A glutamate on a helix of the target sat against the antibody's second heavy-chain loop, offering it a negative charge, a side chain to lie against and a backbone to hydrogen-bond with. The target was a DUF6894 domain-containing protein from Mesorhizobium, and the binder was an antibody Fv. All structures and outcomes described here were predicted by computation, and none came from an experiment.

Target sequence: MALYYFDVRDNDRLFPDDEGTRLAGGLNAARAEAFAALADYVREIAPPDRRCCLAIEVRDEHSQPILKATMTFEFELIGRQI

Starting design: VH: QVQLQESGPGLVKPSETLSLTCTVSGFSVGGYSGHWVRQAPGKGLEWLGVILRNGITVYNTPFTSRLTISVDTSKNQFSLKLSSVTAADTAVYYCARSKPAALDHWGQGTLVTVSS VL: EIVLTQSPDFQSVTPKEKVTITCRASQSVLFLLHWYQQKPDQSPKLLIKHEFILYSGIPSRFSGSGSGTDFTLTINSLEAEDAATYYCQQSFSYPWTFGQGTKLEIK

Predicted starting complex, target first:
Amino acid sequence: MALYYFDVRDNDRLFPDDEGTRLAGGLNAARAEAFAALADYVREIAPPDRRCCLAIEVRDEHSQPILKATMTFEFELIGRQI
Amino acid sequence: QVQLQESGPGLVKPSETLSLTCTVSGFSVGGYSGHWVRQAPGKGLEWLGVILRNGITVYNTPFTSRLTISVDTSKNQFSLKLSSVTAADTAVYYCARSKPAALDHWGQGTLVTVSS
Amino acid sequence: EIVLTQSPDFQSVTPKEKVTITCRASQSVLFLLHWYQQKPDQSPKLLIKHEFILYSGIPSRFSGSGSGTDFTLTINSLEAEDAATYYCQQSFSYPWTFGQGTKLEIK
Repeated sequence: MALYYFDVRDNDRLFPDDEGTRLAGGLNAARAEAFAALADYVREIAPPDRRCCLAIEVRDEHSQPILKATMTFEFELIGRQI
Repeated sequence: QVQLQESGPGLVKPSETLSLTCTVSGFSVGGYSGHWVRQAPGKGLEWLGVILRNGITVYNTPFTSRLTISVDTSKNQFSLKLSSVTAADTAVYYCARSKPAALDHWGQGTLVTVSS
Repeated sequence: EIVLTQSPDFQSVTPKEKVTITCRASQSVLFLLHWYQQKPDQSPKLLIKHEFILYSGIPSRFSGSGSGTDFTLTINSLEAEDAATYYCQQSFSYPWTFGQGTKLEIK
């Protein structure tokens, strides 16, 4: 078991994870947790009119960054716009 | 230490509104998703709905017209109201939180009986 | 709605034996499948999250595996305290759903 912190980044705003999560399985478990957190959190944001970036920034128990999982939405009008 | 505790009346009359409160400690209710799950006597678990960190609610399909989940961050609580109850709504009601995706902490449950 | 079907519904088991419980999803839920233990008159307790990650404080005799639609909870050497009802649950899409449960009893 090791302690990891899963901070949420919504574009330029960072929401620190103060509690952390203890996981067995090291980096592989941290990746799965980050993916699940990202999938959950995407339901809490409103789709922007243009590009949006949502990320989970993972820190180890010493507050060192070890992993970032990022989801980017980009909306582009296609075809001829007048 | 993370704790959740359900509270509310154990007996509700048919056609009335079932109202429960989940009081949480060891974490801020606004930082996690709050869920309600019930279990009829001798039956399995039934997910009722969730209130997300941003206040958006999602309800299980049979309950969309009767269920309201709300949050009070100043009291560190979230609540359930289920209107127009019948005997079929008799169950143990649990509150739980997700972190993420899995329901990692549950209340002890409270039995609500719908009876005349 | 994603239906989770557990197998078996009931199993009578001998201590120290290996026990396997399966959960089949009606469509892929990726790895977003979780397992809970519920003893009589108690609330459910999280055992395994995200298909394979053992939750804090859970004995290492519990393990999980899966393939997006077919998932397995394994108890490597059953102990008497493991007599309980076990539920799988998916968090891939709303509404979240549980399997119907698998009851384990000790012979």

Residues are numbered sequentially along each chain, not by an antibody convention, which makes that glutamate E44. Along the same helical stretch, the light chain covered target A29, A32, F35 and A36, while CDR-H3 lay against E33, A36, A37 and D40. To one side, target loop residue E19 paired with heavy-chain R97 and K99. Each design was compared with the reference, the best sequence up to that point, beginning with the starting Fv.

## Design 1: light-chain F92

Substituting F to Q at position 92 of the light chain was predicted to be neutral. The phenylalanine, in CDR-L3, had only grazed target R43, whereas the glutamine variant made a backbone hydrogen bond to it. Such a bond needs no particular side chain, and it brought no clear advantage, so F92 stayed.

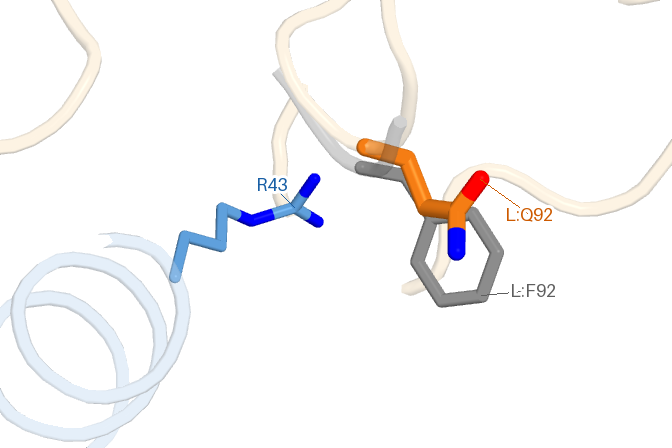
Light-chain F to Q at position 92 beside target R43, with the old side chain in gray, the new one in orange and the target in blue. Here and below, any dashes link polar atoms that lie close in one sampled model; the description keeps to bonds found in a majority of the models.

## Design 2: heavy-chain R53

Predicted affinity decreased sharply with R to Y at position 53 of the heavy chain. From CDR-H2, the arginine had rested against target Y41 and E44 and formed a salt bridge with the latter. The tyrosine variant could not be placed reliably, so its contacts were unknown, but losing a positive charge beside an acidic helix was a likely cause. The arginine was kept.

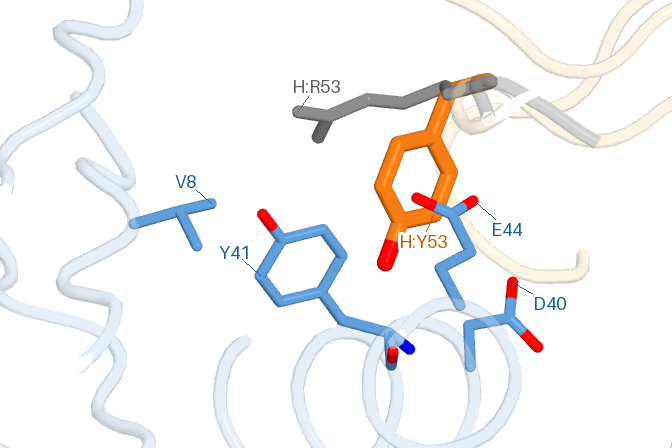
Heavy-chain R to Y at position 53, overlaid on the reference pose, with target V8, D40, Y41 and E44.

## Design 3: heavy-chain P100

In CDR-H3, P to D at position 100 was predicted to be strongly deleterious and was dropped. The proline had nestled against target E33, A36 and A37, and no dependable binding geometry emerged with aspartate. A carboxylate here would presumably have been partly buried between target E33 and D40, and repelled by both.

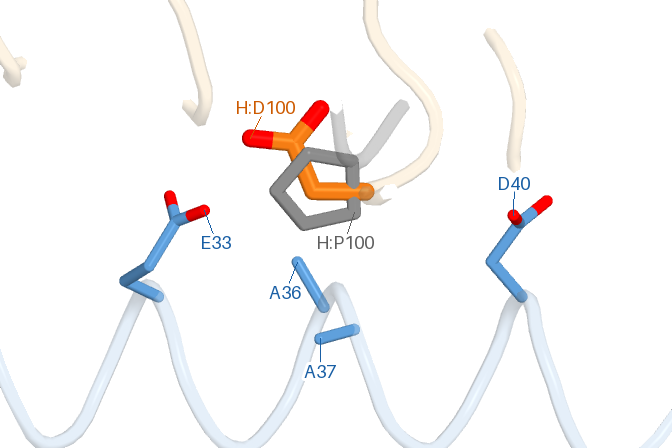
Heavy-chain P to D at position 100, with target E33, A36, A37 and D40.

## Design 4: heavy-chain N54

The heavy-chain substitution N to R at position 54 left predicted affinity about the same, and the reference stood. Like the asparagine, the arginine lay against target E44 and hydrogen-bonded to its backbone. The added charge formed no salt bridge, which may be why it earned nothing so close to an acid.

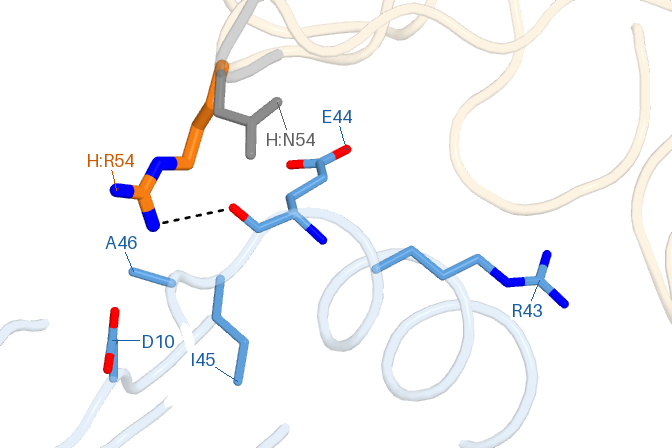
Heavy-chain N to R at position 54, with target D10, R43, E44, I45 and A46.

## Design 5: light-chain Y94

Changing Y to Q at position 94 of the light chain was expected to reduce affinity, so the tyrosine remained. It had leaned on target R43, and the glutamine variant's pose was uncertain. An aromatic ring offers arginine a broad, flat surface, which a flexible amide probably could not replace.

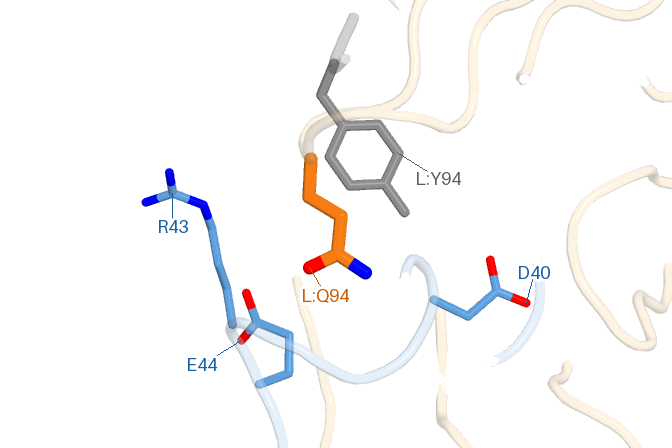
Light-chain Y to Q at position 94, with target D40, R43 and E44.

## Design 6: heavy-chain L52

With L to D at position 52 of the heavy chain, predicted affinity decreased steeply. The leucine had pressed against target E44, while the aspartate variant gave no trustworthy model of the complex. The simplest reading was that a nonpolar contact had been traded for repulsion between carboxylates. The reference kept its leucine.

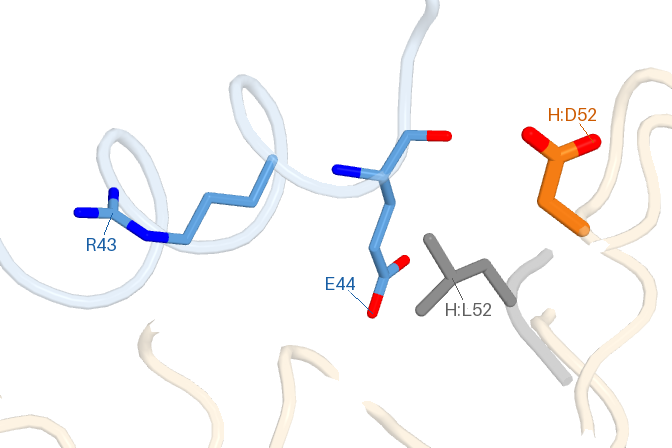
Heavy-chain L to D at position 52, with target R43 and E44.

## Design 7: heavy-chain N54

The substitution N to Y at position 54 of the heavy chain was predicted to be highly deleterious and was discarded. The asparagine had touched target E44 and bonded to its backbone, but with tyrosine the antibody could not be positioned with confidence. Since arginine had been tolerated, size alone was a poor explanation; perhaps the rigid ring could not bend out of the way.

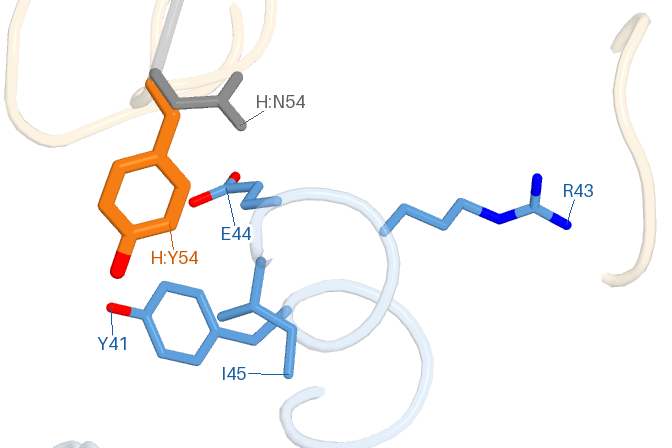
Heavy-chain N to Y at position 54, overlaid on the reference pose, with target Y41, R43, E44 and I45.

## Design 8: light-chain F31

In CDR-L1, F to L at position 31 was expected to enhance affinity, and this design became the reference. Both side chains contacted target A32 and F35, so the contacts alone did not explain the gain. The smaller leucine may have fitted this nonpolar patch of helix more comfortably.

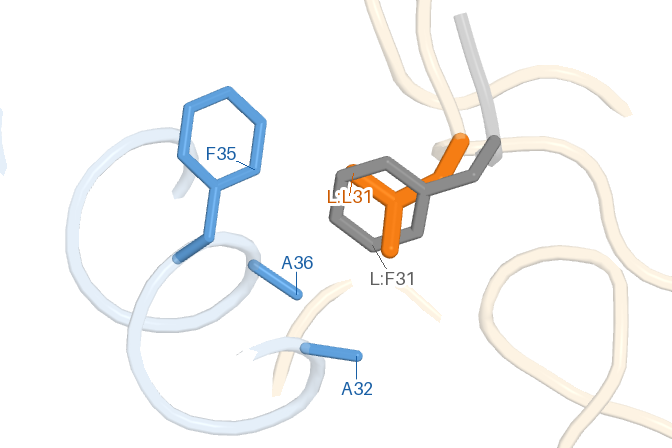
Light-chain F to L at position 31, with target A32, F35 and A36.

## Design 9: heavy-chain N54

Changing N to S at position 54 of the heavy chain was predicted to be neutral. Serine still touched target E44 but lacked the hydrogen bond to its backbone, suggesting that the bond contributed little. The position seemed to accept small or flexible polar residues about equally, and N54 was retained.

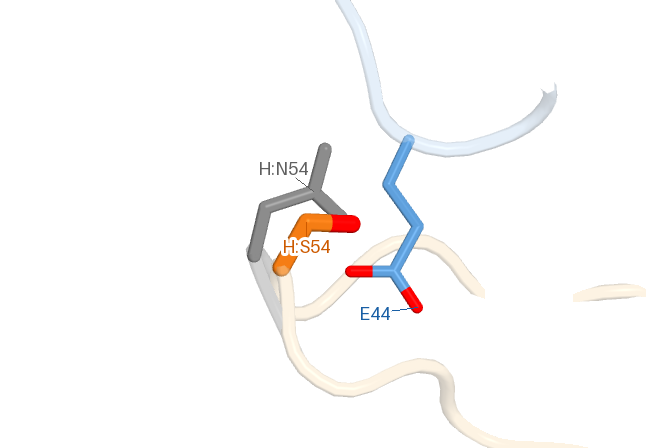
Heavy-chain N to S at position 54, with target E44.

## Design 10: light-chain S93

Predicted affinity decreased with S to R at position 93 of the light chain, and the serine stayed. Either residue only brushed target R43, so the arginine may have brought like charges together without adding a useful contact. Elsewhere, heavy-chain D104 no longer sat close to target E19, but any relief of that repulsion did not compensate.

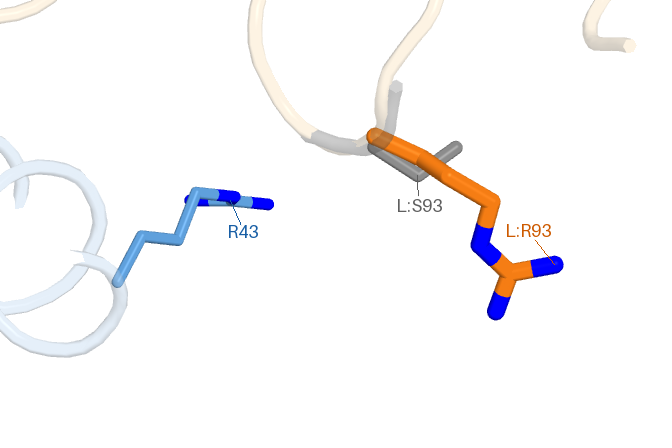
Light-chain S to R at position 93, with target R43.

## Design 11: light-chain F52

In CDR-L2, F to D at position 52 was predicted to be deleterious and was not carried forward. The phenylalanine had covered target A32, whereas the aspartate found no lasting partner on the target. Light-chain H50 and I53 picked up contact with A32, and heavy-chain D104 again lost its close approach to target E19. Apparently neither change made up for the missing hydrophobic ring.

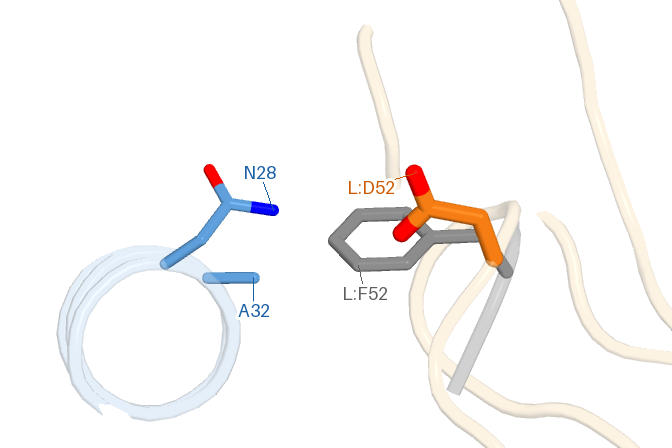
Light-chain F to D at position 52, with target N28 and A32.

## Design 12: light-chain K49

The light-chain framework substitution K to W at position 49 was expected to reduce affinity. Lysine had formed a salt bridge with target E33; tryptophan instead spread over T21, L23 and E33. Other contacts shifted too. Heavy-chain K99 exchanged a salt bridge with target D17 for a hydrogen bond to T21, heavy-chain P100 traded target A36 for Y41, and light-chain H50 reached target A32. The charge pairing was probably worth more than the added surface, and K49 was kept.

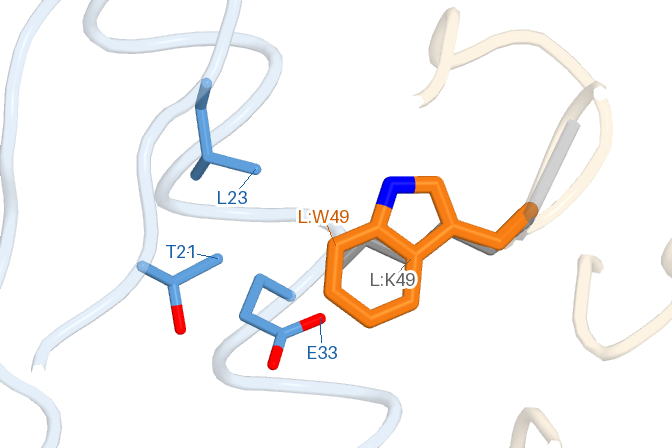
Light-chain K to W at position 49, with target T21, L23 and E33.

## Design 13: light-chain S56

With S to G at position 56 of the light chain, predicted affinity decreased, leaving the reference unchanged. Both residues made only glancing contact with target M1, so the interface offered no explanation. Glycine may have loosened the backbone of CDR-L2.

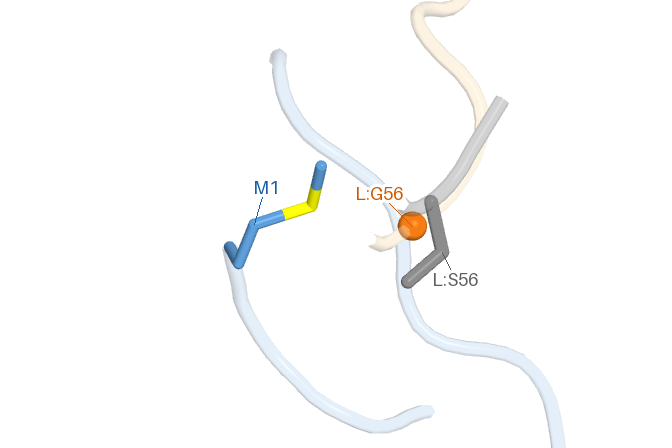
Light-chain S to G at position 56, with target M1.

## Design 14: heavy-chain P100

The heavy-chain substitution P to H at position 100 was predicted to be beneficial, and it joined light-chain L31 in the reference. Proline had been lying against target E33, A36, A37 and D40. Histidine contacted E33 and A37, reached F6, hydrogen-bonded to E33 and made a backbone hydrogen bond to D40.

Nearby, heavy-chain A101 settled against target D40, light-chain F52 gained target A29, and heavy-chain K99 swapped its salt bridge with target D17 for a hydrogen bond to T21. Taken with the aspartate result, this suggested room for a larger residue, provided it complemented the surrounding acids.

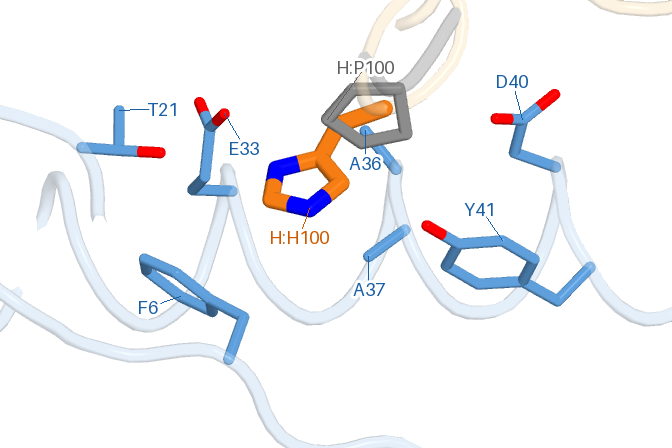
Heavy-chain P to H at position 100, with target F6, T21, E33, A36, A37, D40 and Y41.

## Design 15: heavy-chain A101

Predicted affinity increased with A to L at position 101 of the heavy chain, giving a new reference. Alanine had touched target D40 and made a backbone hydrogen bond to it. Leucine lost that bond but stretched across A39, D40 and R43. In addition, heavy-chain R53 gained a salt bridge with target D40, and light-chain S91 a backbone hydrogen bond to target R43. The longer side chain probably filled spare space along the helix and helped the adjacent loops to seat.

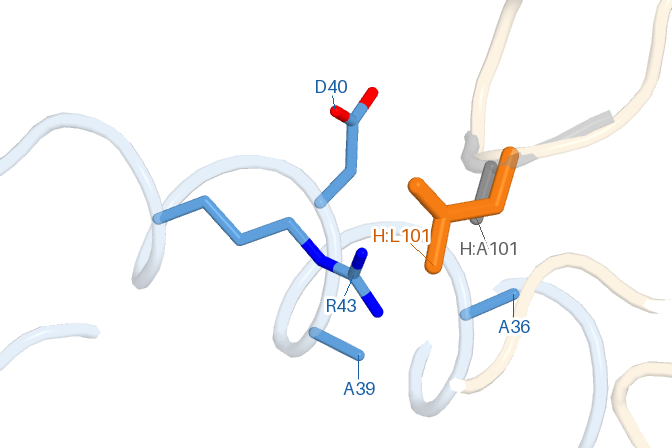
Heavy-chain A to L at position 101, with target A36, A39, D40 and R43.

## Design 16: light-chain S56

Substituting S to W at position 56 of the light chain was predicted to be neutral, and the serine stayed. Tryptophan lay against target M1 and R22, which serine had scarcely reached. Together with the glycine result, this hinted that having a side chain here mattered more than extending contact at the rim.

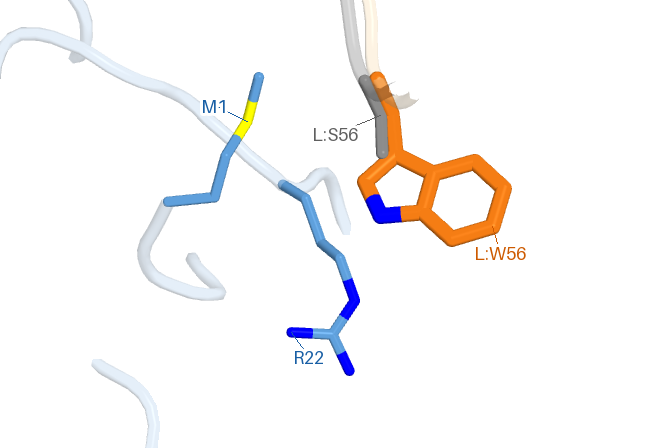
Light-chain S to W at position 56, with target M1 and R22.

## The resulting Fv

The best overall was design 15, with a predicted affinity far above that of the start. It carried F to L at position 31 of the light chain, along with P to H at position 100 and A to L at position 101 of the heavy chain.

Final design: VH: QVQLQESGPGLVKPSETLSLTCTVSGFSVGGYSGHWVRQAPGKGLEWLGVILRNGITVYNTPFTSRLTISVDTSKNQFSLKLSSVTAADTAVYYCARSKHLALDHWGQGTLVTVSS VL: EIVLTQSPDFQSVTPKEKVTITCRASQSVLLLLHWYQQKPDQSPKLLIKHEFILYSGIPSRFSGSGSGTDFTLTINSLEAEDAATYYCQQSFSYPWTFGQGTKLEIK

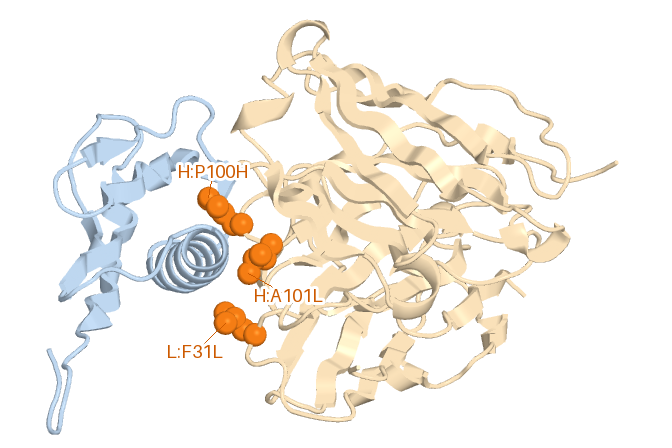
The whole final complex, with the target in pale blue, the binder in pale orange and the side chains that differ from the start as orange spheres.

## What the target favored

The predictions favored positive charges and hydrogen-bond donors opposite the target's acids: heavy-chain R53 at D40 and E44, and light-chain K49 and heavy-chain H100 at E33. Light-chain H50 also bonded to target E33, and heavy-chain Y32, R97 and K99 held target E19, though these were never varied.

Between those polar anchors, the models preferred well-fitted nonpolar side chains. Leucine suited heavy-chain positions 52 and 101 and light-chain position 31, while the aromatic light-chain F52 and Y94 suited target A32 and R43, respectively.

They disfavored aspartate at heavy-chain positions 52 and 100 or light-chain position 52, and aromatic rings in place of the salt-bridging heavy-chain R53 and light-chain K49. Heavy-chain position 54 tolerated asparagine, serine or arginine but not tyrosine. On the light chain, arginine at position 93 and glycine at position 56 were best avoided, and extra contact at positions 56 and 92 brought no predicted gain in affinity.